Q: What are the two sequences?

A: The target is the 24 kDa subunit of respiratory-chain NADH dehydrogenase from Bacillota, or possibly one domain of it: MDILVCIGSSCHLKGSRLVIQRLDELIKEKGLEQKLTLKGSFCMGQCANDGIAVKCQDQVYNLKPEGVDEFFENTILTKI

The starting binder is a nanobody: QVQLQESGGGLVQAGGSLRLSCAVSGILVSISEMYWYRQAPGKQRELVAIILVRGSTEYADSAKGRFTISRDNTKNTVYLQMDNLKPEDTAVYYCNAFRDGNDYWGQGTQVTVSS

Numbering is sequential along each chain, with no antibody scheme. All structures and binding effects here are computed, not measured.

Q: Where does the nanobody sit?

A: It covers a helical face of the target, including R17, L18, I20, Q21 and D24, and an adjoining strand that runs from L36 toward F42 in a loop. The binder's Y35, N96, F98 and D103 gather around target R17. Its L47, E58 and A60 lie against target F42, while its R54 forms a salt bridge with target D24. Each mutant is compared with the parent, the best design so far.

Q: What does S56T do?

A: Predicted binding is about the same, so the parent stays. In CDR2, S56 only grazes target L38 and K39. Threonine adds a methyl group and rests against K39, with no clear benefit.

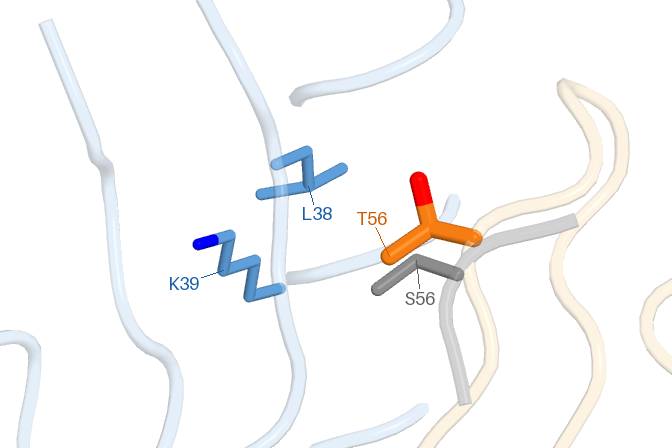
Binder S56T beside target L38 and K39, with the old side chain gray, the new one orange and target residues blue. Throughout, dashed lines are the polar contacts of just the one model drawn; the text follows the consensus of the predictions, so the two can differ.

Q: What about E58Y+Y59V?

A: The modelled interaction gets weaker, and the pair is dropped. In CDR2, E58 lies against target G40 and F42, while Y59 hardly reaches F42. A ring at 58 might crowd that spot, but the mutant has no reliable pose to show this.

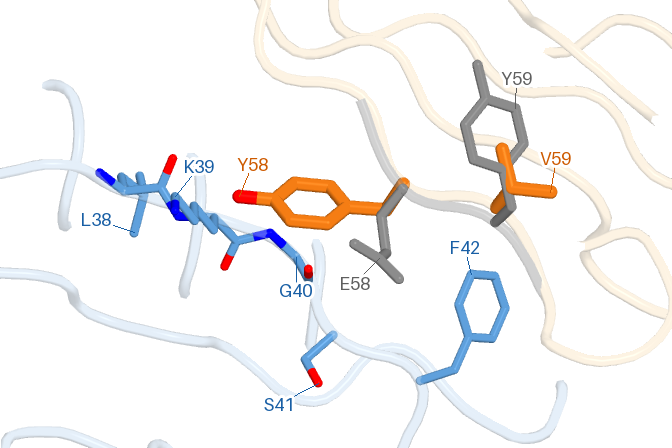
E58Y+Y59V laid onto the parent's pose, near target K39, G40 and F42.

Q: How does F98N+D103N fare?

A: Predicted binding is much weaker. In the parent's CDR3, F98 covers target R17 and L18, and D103 pairs with the charge of R17. Two asparagines remove both the ring and the negative charge. Either loss could matter, and the mutant's placement is uncertain.

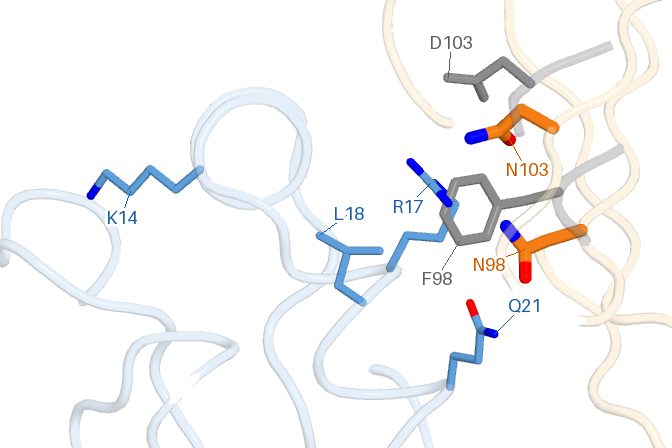
F98N+D103N with target K14, R17, L18 and Q21.

Q: And L52S+D103Y?

A: This pair weakens predicted binding and yields no dependable pose. L52 in CDR2 normally touches target I20 and K39, which serine is probably too short to span. Tyrosine at 103 cannot replace the salt bridge to target R17. The two effects cannot be separated.

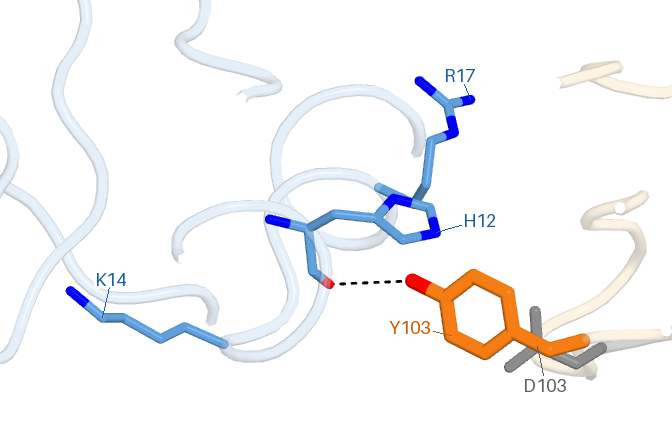
D103Y near target H12, K14 and R17.

Q: What happens with Y35N+F98G?

A: The modelled interaction gets weaker. Y35 in CDR1 and F98 both lean on target R17, with F98 also reaching L18. Removing both rings plausibly leaves the arginine poorly covered, though the new pose is too uncertain to confirm it.

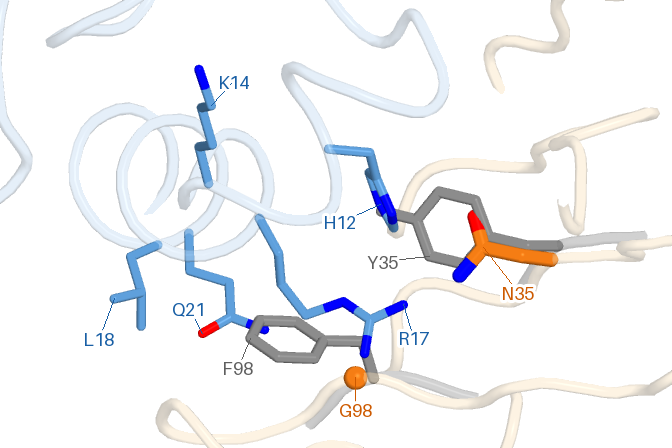
Y35N+F98G around target K14, R17, L18 and Q21.

Q: What does D100T do?

A: Predicted binding is essentially unchanged, and the starting design remains the parent. Aspartate and threonine both just brush target Q21, so this CDR3 side chain seems to contribute little here.

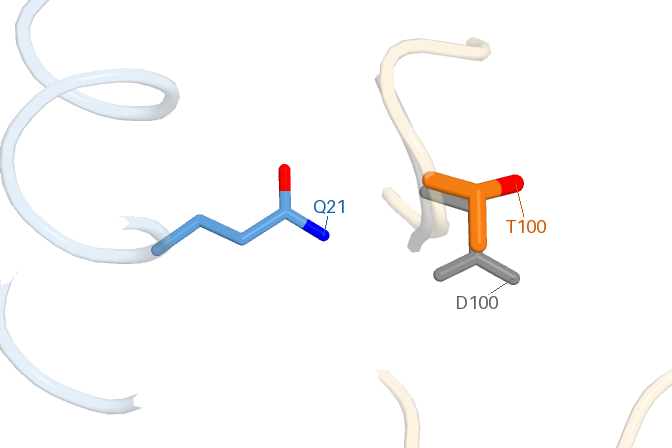
D100T beside target Q21.

Q: What about E33Q+E58D?

A: Predicted binding is stronger, and this mutant becomes the parent. The binder's E33, in CDR1, only skims target I20 and Q21. Glutamine lies against target R17 and I20 and hydrogen-bonds to the R17 backbone; its amide can donate to a backbone carbonyl, which a carboxylate cannot. The shorter D58 keeps contact with target F42 but leaves G40.

Elsewhere, binder S56 gains a hydrogen bond to the target L38 backbone, and R54 now touches target E33. Binder Y37 loses target L13, and G101 loses its backbone bond to target Q21. This mutant alone cannot say which change helps.

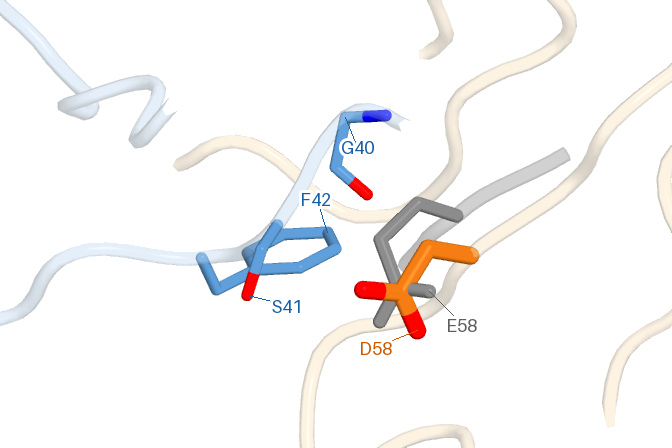
E58D beside target G40, S41 and F42.

Q: How does R54Q+D100R fare?

A: The modelled interaction gets stronger, so both changes are carried forward. In CDR2, R54 rests on target E33, whereas Q54 hydrogen-bonds to the backbone of target L36 and L38. A neutral amide seems well suited to that strand. Position 100 bonds to target Q21 through its backbone both before and after.

Binder V53 also gains contact with target D24, and F98 and G101 both engage target Q21. The contacts point toward Q54, but neither change is isolated.

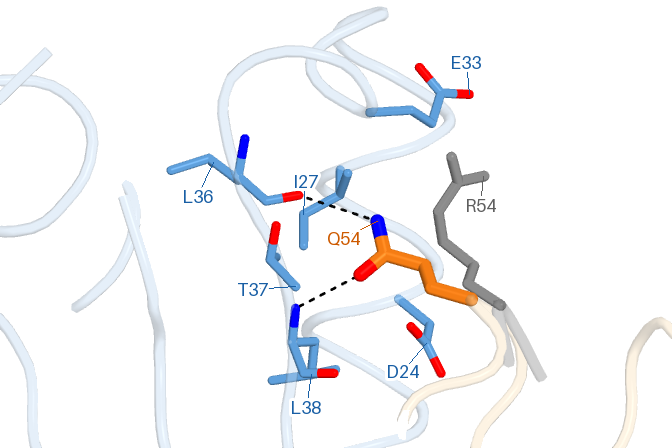
R54Q among target D24, E33, L36 and L38.

Q: What does Q33E do?

A: Predicted binding becomes much weaker, so Q33 stays. Glutamate still touches target I20 and reaches Q21, but it gives up the packing and backbone bond at R17. It also puts a negative charge close to target D24. A new contact between binder L52 and target L38 does not compensate. With the two side chains so similar in size, charge and hydrogen bonding are the likely causes.

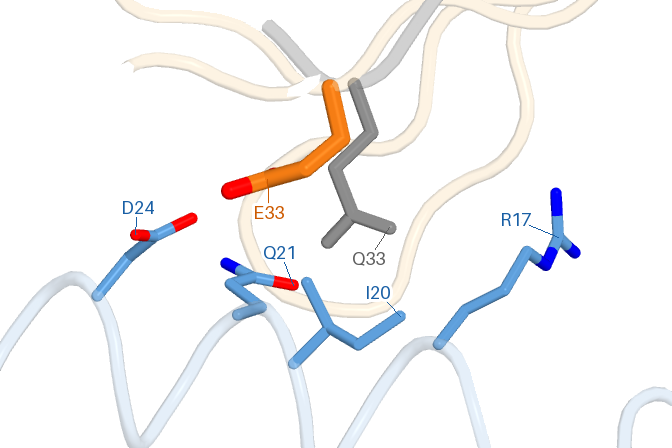
Q33E with target R17, I20, Q21 and D24.

Q: And Y35F+D58E?

A: There is no real change in predicted binding, and the parent is kept. F35 lies on target R17 as tyrosine does, suggesting that the hydroxyl is dispensable. E58 trades a hydrogen bond to the target F42 backbone for contact with G40, while still touching F42. Either acid appears acceptable, which hints that Q33 supplies most of the earlier gain from E33Q+E58D.

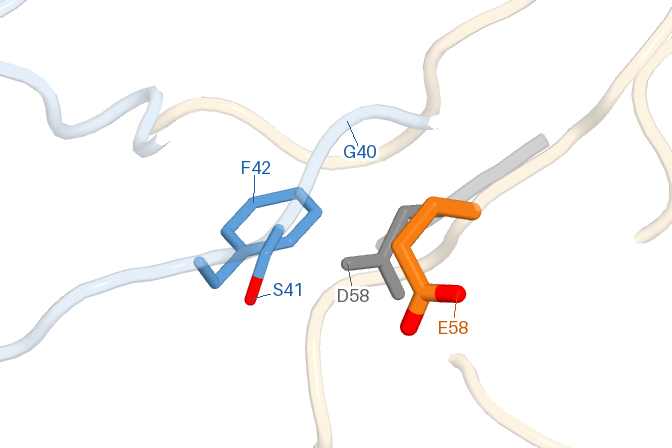
D58E beside target G40, S41 and F42.

Q: What happens with F98W?

A: The modelled interaction gets weaker. F98 sits against target R17, L18 and Q21. Tryptophan keeps the first two, reaches K14 and hydrogen-bonds to Q21, so the contacts do not explain the decline. The larger ring may simply fit less comfortably.

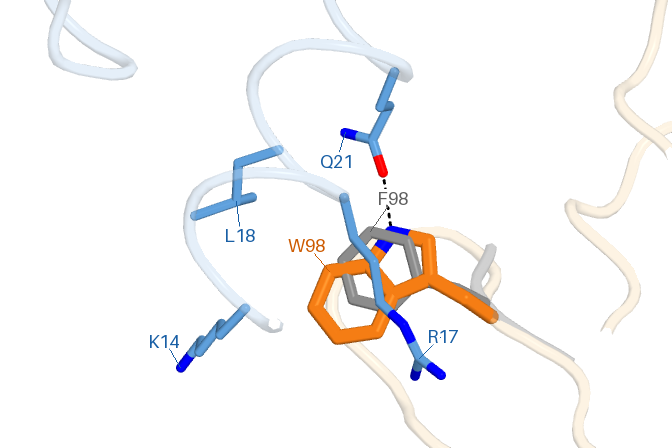
F98W against target K14, R17, L18 and Q21.

Q: What about L52D?

A: Predicted binding is far weaker. Aspartate makes a salt bridge with target K39 but abandons leucine's contact with I20. Binder Q33 also loses its hold on target R17, and V53 leaves target D24, although Y37 and I50 pick up target L13 and S41. An ion pair appears to be a poor substitute for a nonpolar group between helix and strand.

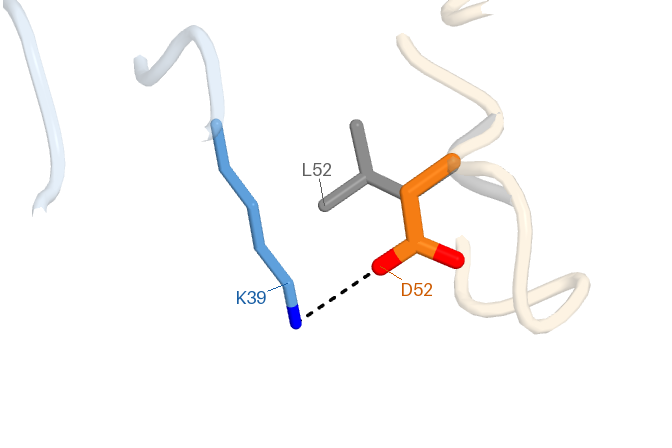
L52D beside target K39, with the parent laid onto the mutant's pose.

Q: How does R100I+G101D fare?

A: The modelled interaction gets much weaker. I100 preserves the backbone bond to target Q21. D101 replaces glycine's backbone bond to Q21 with another hydrogen bond and touches target L18. In CDR2, V53 loses target D24 and Q54 loses its bond to target L36. A charge beside leucine, or the loss of glycine's flexibility, could be responsible, but I100 may share the blame.

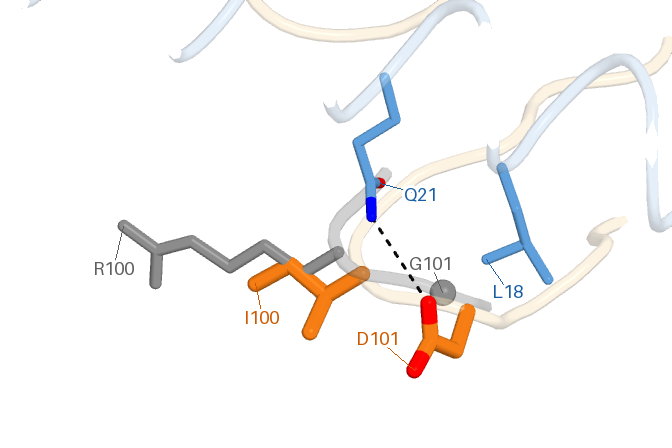
R100I+G101D next to target L18 and Q21.

Q: And V53L+R100K?

A: This mutant has weaker predicted binding. Leucine at 53 in CDR2 touches target D24 as valine does, and K100 keeps both the positive charge and the backbone bond to target Q21. The contacts offer no explanation.

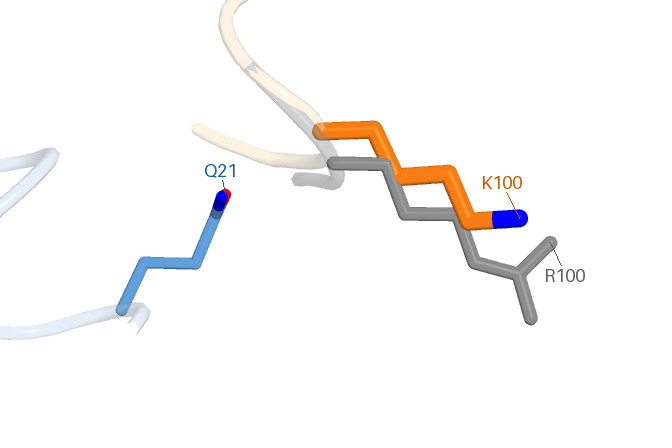
R100K beside target Q21.

Q: What does Q54F+Y59F do?

A: Predicted binding is much weaker. F54 lies against target D24, K28 and E33, but its ring cannot make glutamine's bonds to the L36 and L38 backbone. Binder S56 loses its bond to L38 too, and V53 loses D24. Position 59 stays at the fringe of target F42, so loosening from the strand is the likelier cause.

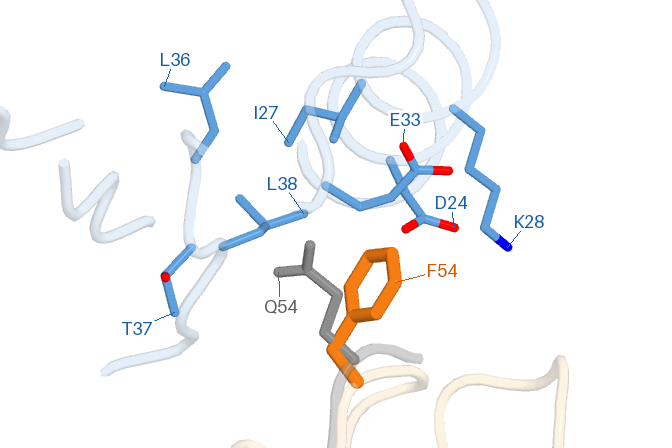
Q54F among target D24, K28, E33, L36 and L38.

Q: What about L52R+S56Y?

A: The modelled interaction becomes far weaker. R52 keeps target I20 and K39, adds a salt bridge to D24 and bonds to the L38 backbone. Y56, however, loses serine's bond to that backbone and scarcely meets L38. Binder I50, V53 and Q54 also lose their contacts with target F42, D24 and L36, respectively. Two bulkier side chains may displace CDR2 despite arginine's added contacts.

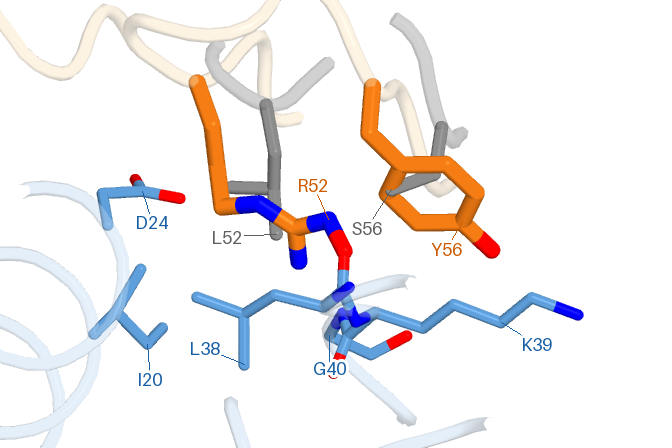
L52R+S56Y with target I20, D24, L38 and K39.

Q: What does S56T do on the current parent?

A: Predicted binding is stronger, and the mutant becomes the parent. Threonine retains serine's hydrogen bond to the target L38 backbone and adds contact with K39. The same change is neutral in the starting design, where that bond is absent. The extra methyl group may pay off only once CDR2 is seated against the strand.

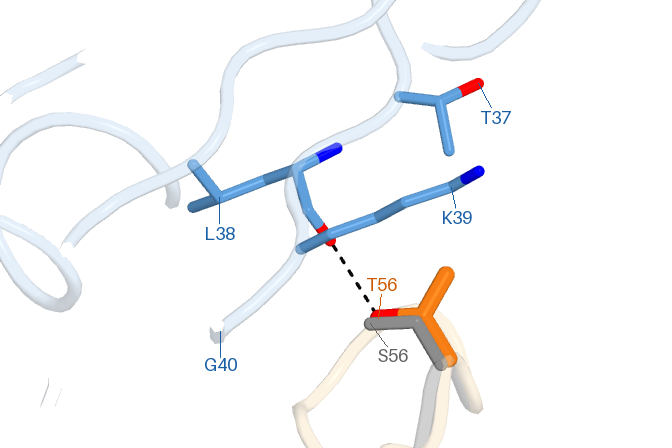
S56T along target T37, L38, K39 and G40.

Q: What happens with Q33E+Y59W?

A: The modelled interaction gets much weaker. Binder E33 again loses target R17 and sits near the like charge of D24, though it touches I20 and Q21 and bonds to the Q21 backbone. W59, like tyrosine, hardly meets target F42. Binder Y37 and D58 gain target L13 and G40, to no avail. Q33E alone causes a large drop, so it could account for this one.

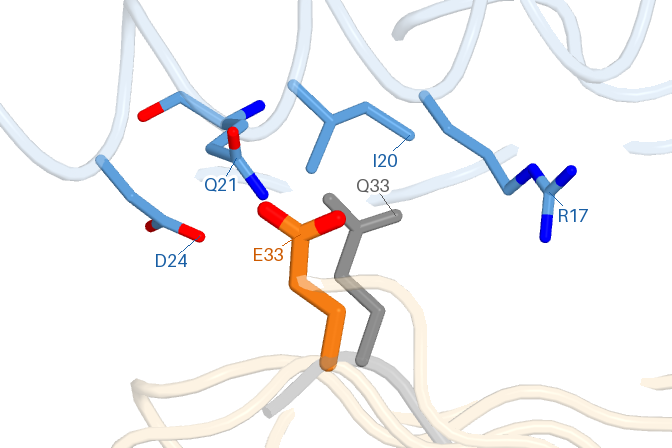
Q33E near target R17, I20, Q21 and D24.

Q: And L52N+Y59S?

A: Predicted binding is far weaker. N52 touches target K39 and bonds to the G40 backbone, but lets go of I20. Binder Q33 stops packing on target R17, and I50 leaves target F42. S59 remains peripheral. The result resembles L52D and again suggests a need for leucine's nonpolar bulk, although Y59S may contribute.

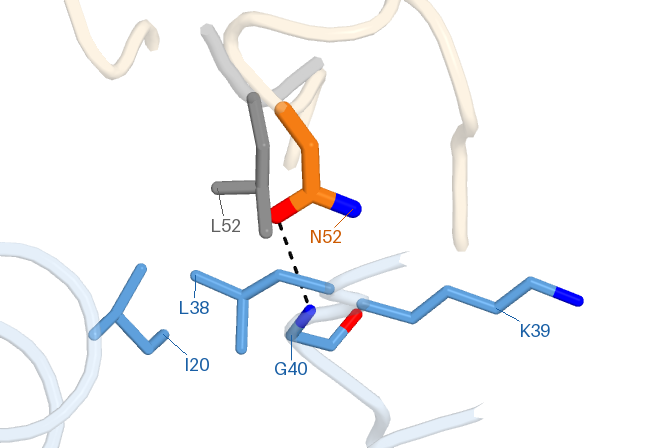
L52N with target I20, L38, K39 and G40.

Q: Which design is best overall?

A: It is the parent carrying E33Q+R54Q+S56T+E58D+D100R: QVQLQESGGGLVQAGGSLRLSCAVSGILVSISQMYWYRQAPGKQRELVAIILVQGTTDYADSAKGRFTISRDNTKNTVYLQMDNLKPEDTAVYYCNAFRRGNDYWGQGTQVTVSS

Its predicted binding is much stronger than that of the starting design, and its interface is modelled with confidence.

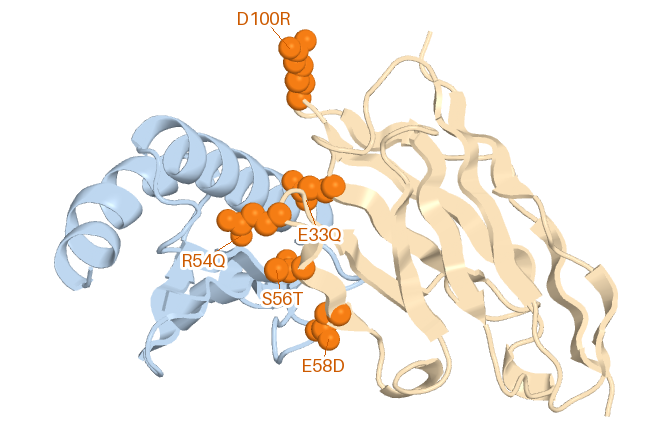
The final complex, with the target pale blue, the binder pale orange and side chains that differ from the start as orange spheres.

Q: What does this target want from a binder?

A: On the helix, the predictions favor enclosing target R17 with aromatic rings at binder 35 and 98, hydrogen bonds from Y37 and N96, and a negative charge at 103. Phenylalanine beats tryptophan at 98. Binder 33 is best as neutral glutamine, which reaches the R17 backbone without placing an acid near target D24. The backbone of binder 100 and 101 holds target Q21, so G101 is worth keeping.

Toward the strand, they favor leucine at binder 52, spanning target I20 and K39, and modest polar side chains, Q54 and T56, that bond to the backbone of target L36 and L38. Binder L47, I50 and A60 cover target F42, alongside either acid at 58.

They argue against glutamate at 33, polar or charged replacements at 52, large rings at 54 and 56, and stripping the groups around target R17, though several of these lessons rest on paired changes. A new salt bridge or additional contacts need not strengthen predicted binding, especially when neighboring residues lose their hold.